The target was a lipocalin-like domain-containing protein from Methylocystaceae, possibly one domain of it. All structures and binding effects described here were predicted by computation, not measured.

Target sequence: MFASHRACVSEIERQYADDQRRIAEKTVEADGSSRETSLETSGIERTGTNDVRYQATIWYHHGRVRTDLGKIETSHSFETRLQECKGAMLHMSGETGYTLSTFEPWKKSAP

Starting design: MSEAERVKAILLRELREAREGLRELLAEGRMPGPTRNLIEEIEWMIDYVEGSEEISEESAENILNDVRFVAKFLEVMRRLKGLKDV

This is the structural model for those sequences.
Amino acid sequence: MFASHRACVSEIERQYADDQRRIAEKTVEADGSSRETSLETSGIERTGTNDVRYQATIWYHHGRVRTDLGKIETSHSFETRLQECKGAMLHMSGETGYTLSTFEPWKKSAP
Amino acid sequence: MSEAERVKAILLRELREAREGLRELLAEGRMPGPTRNLIEEIEWMIDYVEGSEEISEESAENILNDVRFVAKFLEVMRRLKGLKDV
């Protein structure tokens, strides 16, 4: 519990700013490796007199060239959070997902 | 039906379902970069499965892991849409 509703909302504002700083446009290296970070948010929403809500989904994509395996590894992950200030009480929930794919895109068949 | 044909049928069904869900998400304009990236990867897997006589156990498991990830991502994104609608 925070000292006040305003203090609780300030924490959500801090998290929103942190989420914005995590965005990264897709970059591709000379070897074909790549990465990207994307964000979708509700923004900070007032849902009542003492009720503020913020939700965010952050997506991560990494492509890594594995010359030791002759393959490209692609990872995808997401992190989602719902944060609510009900008065001075911050409620938080969230989920994550992750997958790693290894695929030989220049070949039609797999061993 | 051979075991190889059964495996391909299962994989293609799952892949096509995942593609449809991602296409719906893309049509809504939600996270278009990541969603397009997943669609491209799913389409590569469909081409791979359709063009293969037989799918190795390792490849099938990799494909199903990606399908499960897409299913979870779609579930989460649809739930968050519901929260915005409330």

The 86-residue minibinder laid its second and third helices across the target's β-sheet. Binder Leu38, Phe69 and Phe73 covered an aromatic patch formed by target Trp59, His76 and Phe78. On either side, binder Arg30 and Arg79 formed salt bridges with target Glu40 and Glu95, respectively. Each variant made replacements in the best binder so far, called the parent.

## Leu38→Trp

Predicted affinity was far lower with Leu38→Trp. The leucine, in helix 2, had rested against target Trp59 and His76. The variant could not be placed reliably, but the bulky indole probably lacked room beside those rings.

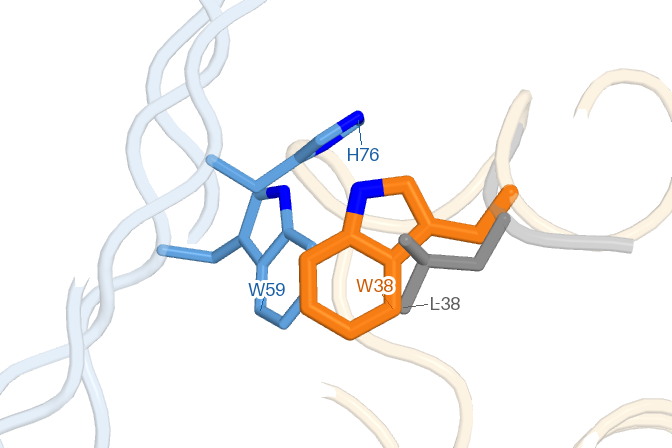
Leu38→Trp overlaid on the parent's pose, with the old side chain gray, the new one orange, and target Trp59 and His76 blue. Each close-up shows one of several predicted models, with close polar atoms joined by dashes; the discussion ignores those that don't recur across predictions.

## Tyr48→Val and Glu58→Tyr

Tyr48→Val with Glu58→Tyr left predicted affinity essentially unchanged, so the parent stayed. In helix 2, valine kept the contact with target Phe103 but lost Lys108, while the new tyrosine in helix 3 only grazed target Thr102. Binder Trp44 gained packing against target Phe103 and Glu104, and binder Leu83 against target Ser42, perhaps offsetting the loss.

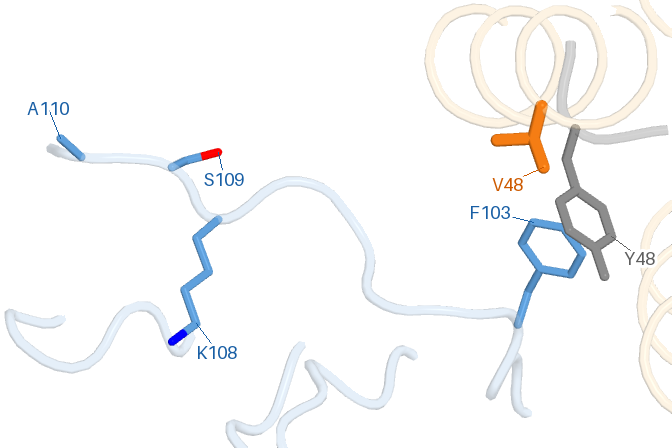
Tyr48→Val near target Phe103 and Lys108.

## Phe69→Gly

The replacement Phe69→Gly lowered predicted affinity. From helix 3, the ring had lain across target Trp59, His76 to Phe78, and Gly97 to Thr99. Glycine presumably left that surface uncovered and may also have loosened the helix.

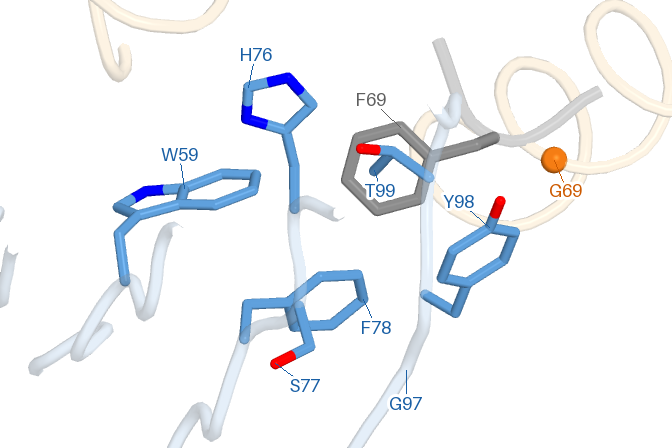
Phe69→Gly among target Trp59, His76, Phe78 and Tyr98.

## Phe69→Met

Phe69→Met also gave lower predicted affinity. No dependable pose emerged, but the result suggested that a flexible hydrophobic chain was a poor substitute for a flat ring on the target's aromatic patch.

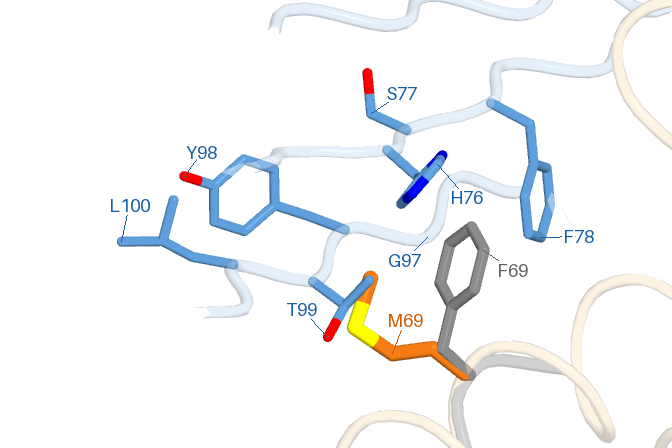
Phe69→Met overlaid on the parent's pose near target His76, Phe78 and Tyr98.

## Met77→Ala and Leu83→Met

With Met77→Ala and Leu83→Met together, predicted affinity was lower. Binder Met77 in helix 3 had leaned on target Thr57, whereas Leu83 in the binder's tail only brushed target Arg53 and Leu82. Alanine may have been too short to reach the threonine, although neither replacement was tested alone.

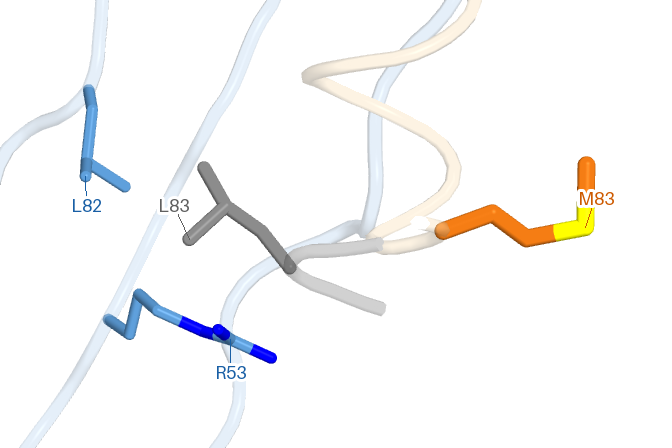
Leu83→Met overlaid on the parent's pose near target Arg53 and Leu82.

## Met45→Leu and Arg79→Asp

The variant carrying Met45→Leu and Arg79→Asp had lower predicted affinity. Binder Met45 in helix 2 had no consistent target partner, but Arg79 in helix 3 had paired with target Glu95. Aspartate would put like charges there, a plausible cause that could not be separated from the leucine's effect.

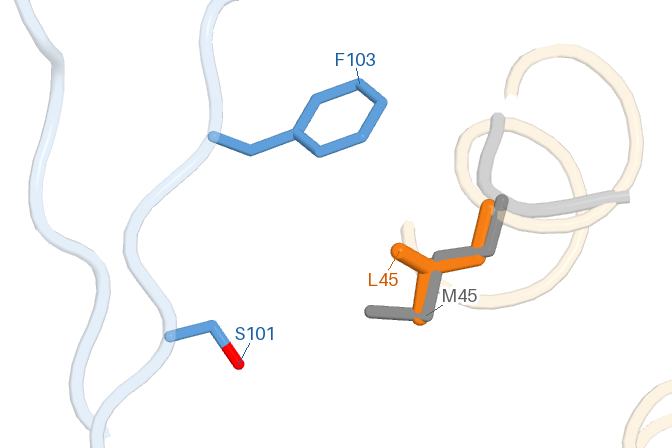
Met45→Leu overlaid on the parent's pose near target Ser101 and Phe103.

## Arg30→Ala

Predicted affinity fell with Arg30→Ala. The arginine, in the loop before helix 2, had formed a salt bridge with target Glu40. Alanine has neither the charge nor the reach for this, which suggested that the pairing mattered.

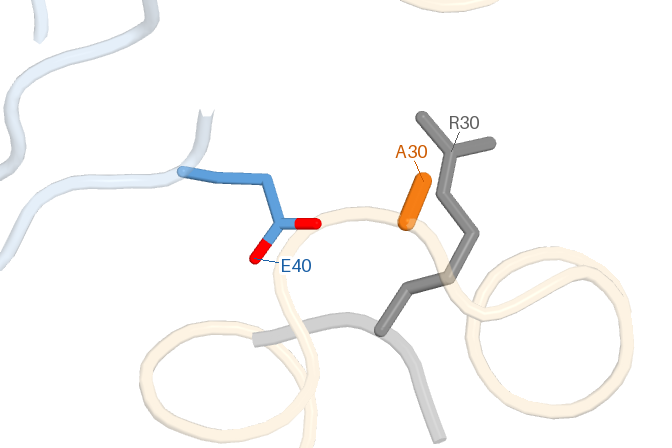
Arg30→Ala beside target Glu40.

## Arg30→Tyr and Asn62→Tyr

Combining Arg30→Tyr with Asn62→Tyr likewise lowered predicted affinity. A neutral tyrosine could not preserve the salt bridge to target Glu40, consistent with the alanine result. Binder Asn62 in helix 3 had scarcely met target Thr102, and the effect of a ring there remained unclear.

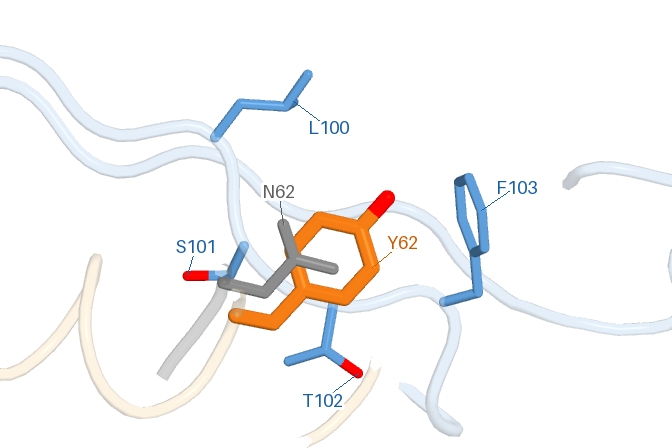
Asn62→Tyr alongside target Leu100 to Phe103.

## Met45→Leu and Phe69→Leu

Predicted affinity was much lower for Met45→Leu with Phe69→Leu. Branched leucine probably could not reproduce the ring's broad fit against target Trp59, His76 and Phe78. Binder Met45 had made no lasting target contact, but replacing it might have disturbed the binder's own packing.

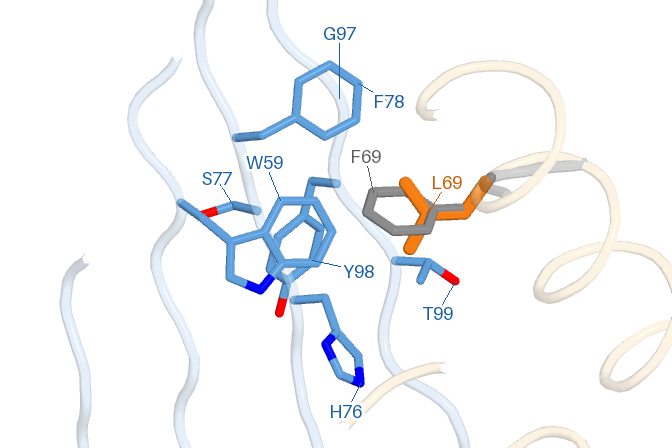
Phe69→Leu among target Trp59, His76, Phe78 and Tyr98.

## Met31→Leu and Leu38→Ser

Met31→Leu plus Leu38→Ser sharply lowered predicted affinity. The loop methionine had spanned target Ser38 to Glu40, Thr57 and Trp59, and binder Leu38 had met the same tryptophan. A shorter branched chain and a small polar one may both have weakened this packing, in unknown proportions.

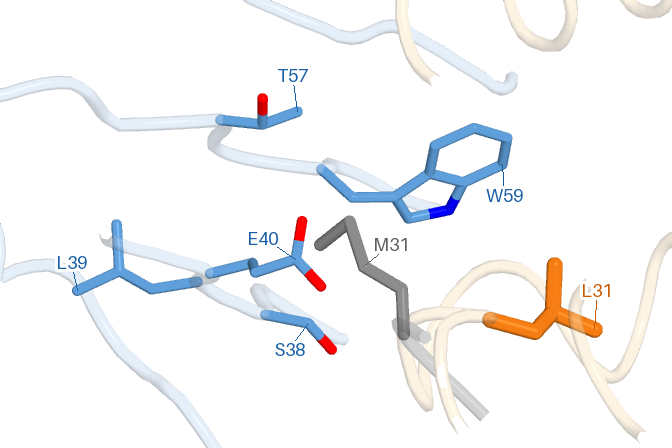
Met31→Leu overlaid on the parent's pose near target Ser38 to Glu40, Thr57 and Trp59.

## Met77→Phe

On its own, Met77→Phe gave lower predicted affinity. A rigid ring may have fitted poorly where methionine had met target Thr57. Together with the earlier alanine-containing variant, this tentatively pointed to a need for moderate size and flexibility.

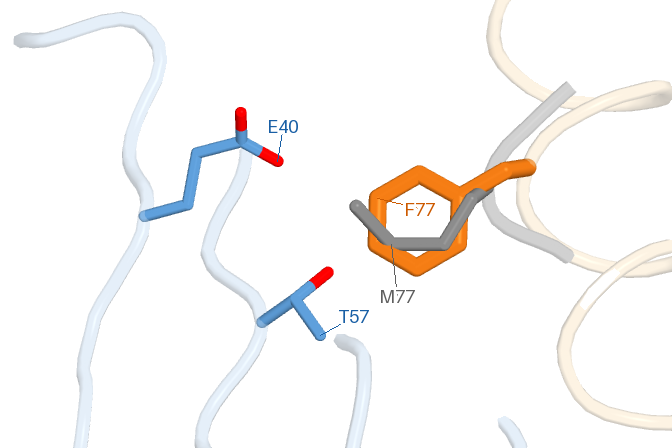
Met77→Phe near target Glu40 and Thr57.

## Trp44→Val and Val76→His

Far lower predicted affinity followed Trp44→Val with Val76→His. Binder Trp44 in helix 2 had only skimmed target Phe103, while Val76 in helix 3 had nestled against target Phe78 and Thr80. The larger, more polar histidine may have suited that spot poorly, though losing the tryptophan could also have contributed.

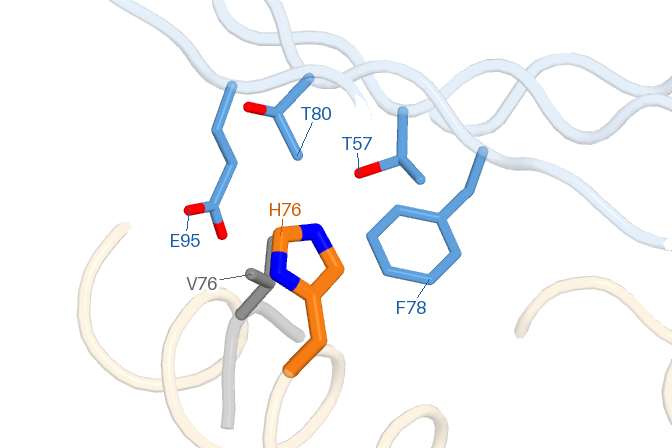
Val76→His among target Thr57, Phe78, Thr80 and Glu95.

## Ser52→Asn and Phe69→Asn

Predicted affinity was lower with Ser52→Asn and Phe69→Asn. The serine, in a binder loop, had made only glancing contact with target Ser109. The likelier cause was a small polar amide facing the target's aromatic patch, since every earlier removal of this phenylalanine had also fared poorly.

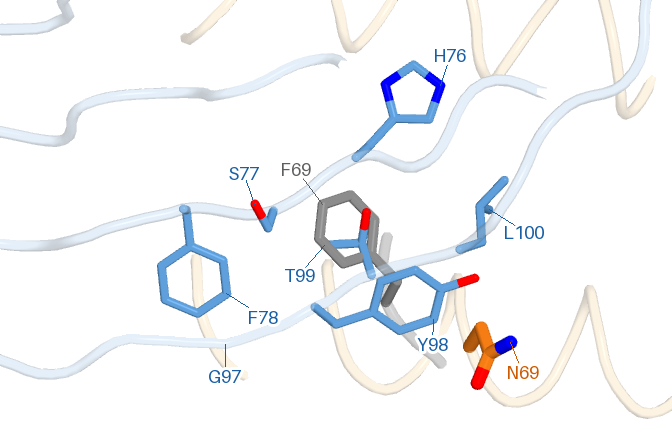
Phe69→Asn near target His76, Phe78 and Tyr98.

## Met31→Phe and Leu83→Met

Predicted affinity was higher with Met31→Phe and Leu83→Met, and this variant became the parent. Phenylalanine kept the contacts with target Ser38 to Glu40, Thr57 and Trp59, perhaps presenting a firmer face to the tryptophan. Binder Met83 only brushed target Arg53 and Leu82, as leucine had, and binder Trp44 settled against target Phe103. The new ring was a plausible source of the gain, but was not tested alone.

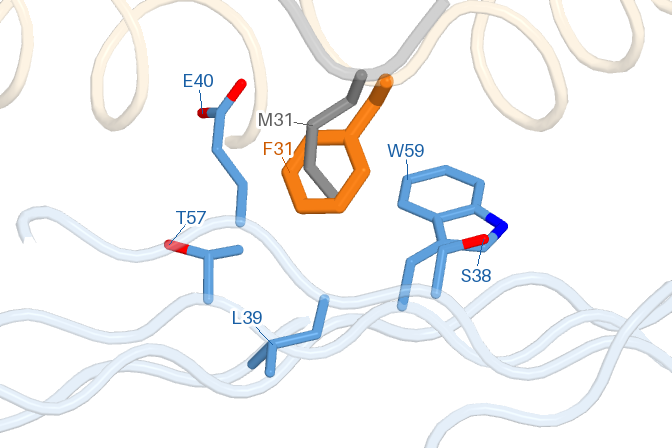
Met31→Phe among target Ser38 to Glu40, Thr57 and Trp59.

## Asn37→Tyr and Glu41→Ala

Asn37→Tyr with Glu41→Ala, both in helix 2, lowered predicted affinity. In the parent, the asparagine had hydrogen-bonded to target Lys26 and the glutamate had rested on target Thr74. Tyrosine instead lay against target His76 and hydrogen-bonded to it, while alanine found no stable partner. The pose shifted, bringing binder Met77 and Leu80 onto target Thr57 and Thr80, respectively, but separating binder Leu38 from target His76. The new contacts apparently did not repay those lost.

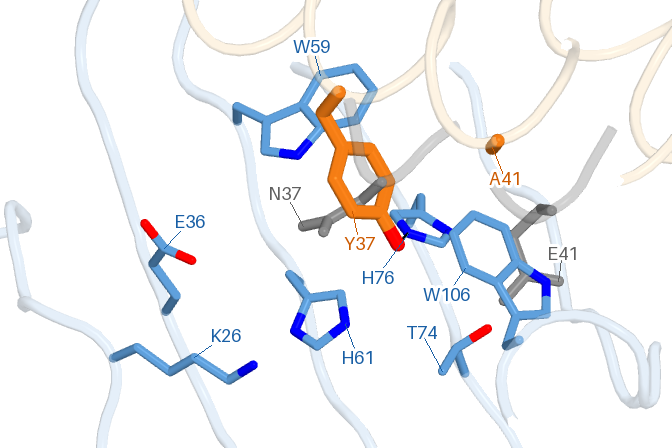
Asn37→Tyr and Glu41→Ala near target Lys26, Glu36, Thr74 and His76.

## Asp85→Asn

Asp85→Asn gave far higher predicted affinity and was carried forward. The aspartate in the binder's tail had no persistent target contact, and asparagine only grazed target Leu39 and Glu40. Binder Pro34 gained contact with target Glu36 and binder Met77 with target Thr57, while binder Leu80 traded target Gln55 for Thr80. These modest changes hardly explained so large an effect. Removing a negative charge near target Glu40 may have relieved repulsion.

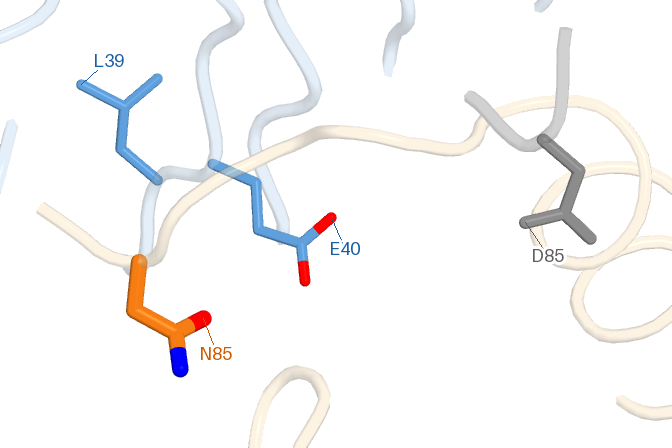
Asp85→Asn near target Leu39 and Glu40, with the old binder overlaid on the new pose.

## Pro34→Val and Asp47→Glu

For Pro34→Val with Asp47→Glu, predicted affinity was far lower. The proline, early in helix 2, had sat against target Glu36, Ser38 and Trp59, whereas the aspartate farther along had no regular partner. Losing proline's compact shape and backbone constraint seemed the likelier cause, though the pair left this unresolved.

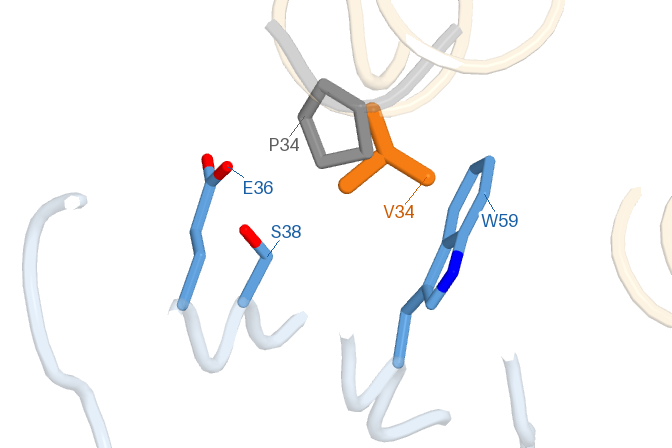
Pro34→Val overlaid on the parent's pose near target Glu36, Ser38 and Trp59.

## Phe31→Ile

The single replacement Phe31→Ile made predicted affinity much lower. Phenylalanine, like methionine before it, had reached across target Ser38 to Glu40, Thr57 and Trp59. Shorter, branched isoleucine probably could not, a reading that also fitted the earlier leucine-containing variant.

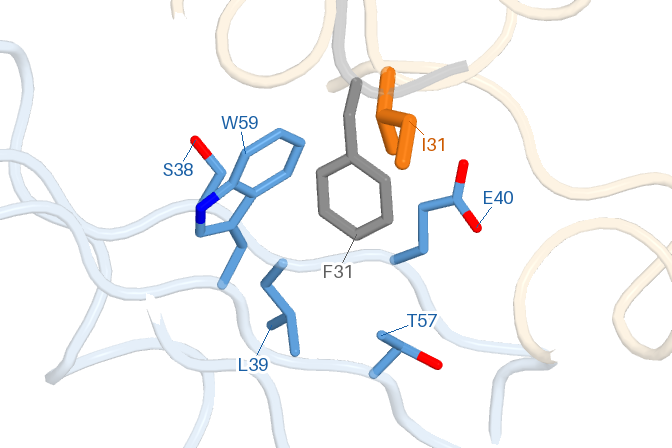
Phe31→Ile overlaid on the parent's pose near target Ser38 to Glu40, Thr57 and Trp59.

## Asn37→Ser and Lys84→Arg

Asn37→Ser with Lys84→Arg gave higher predicted affinity, and both were kept. In this parent the asparagine had hydrogen-bonded to target Glu36, whereas serine bonded to both Glu36 and Lys26. In the tail, arginine retained lysine's backbone-to-backbone hydrogen bond with target Thr41. The small hydroxyl may have fitted better between its charged partners, but neither replacement was isolated.

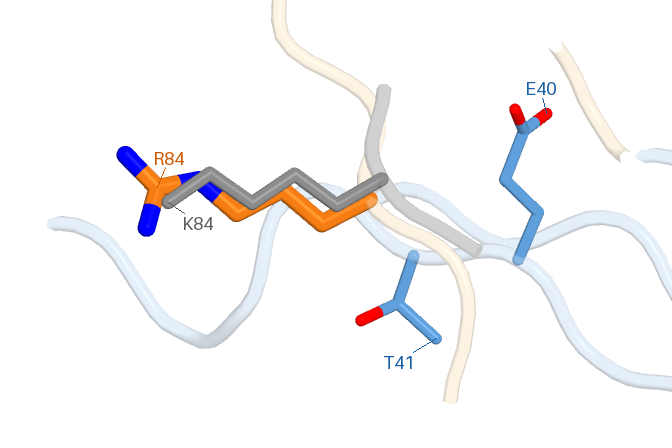
Lys84→Arg beside target Glu40 and Thr41.

## The final design

The last variant was the best overall, with far higher predicted affinity than the start and a confidently modelled interface. It carried Met31→Phe, Asn37→Ser, Leu83→Met, Lys84→Arg and Asp85→Asn.

Final sequence: MSEAERVKAILLRELREAREGLRELLAEGRFPGPTRSLIEEIEWMIDYVEGSEEISEESAENILNDVRFVAKFLEVMRRLKGMRNV

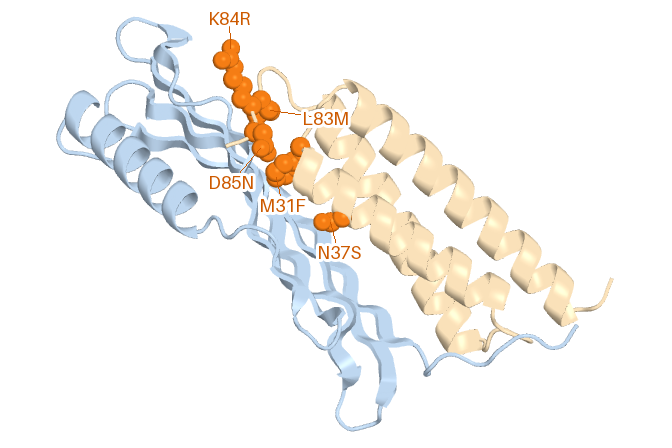
The final complex, with the target pale blue, the binder pale orange, and side chains that differ from the start as orange spheres.

## What the target wants

The predictions favored a closely fitted hydrophobic center around target Trp59, His76 and Phe78. On the binder, that meant phenylalanine at 69, phenylalanine or methionine at 31, leucine at 38 and flexible methionine at 77. Compact Pro34 and Val76 also appeared useful, on evidence from paired replacements.

Around that center, they favored arginines at binder positions 30 and 79 facing target Glu40 and Glu95, neutral asparagine at binder position 85, and possibly a small hydrogen-bonding side chain at 37. In the final model, binder Trp44 and Tyr48 also covered target Phe103 and Trp106, binder Asp66 hydrogen-bonded to target Thr99 and Ser101, and the tail's backbone paired with target Leu39 and Thr41.

The predictions argued against removing the binder's ring at 69, short branched chains at 31, bulky aromatics at 38 or 77, losing either of those arginines, and placing acidic side chains near target Glu40 or Glu95.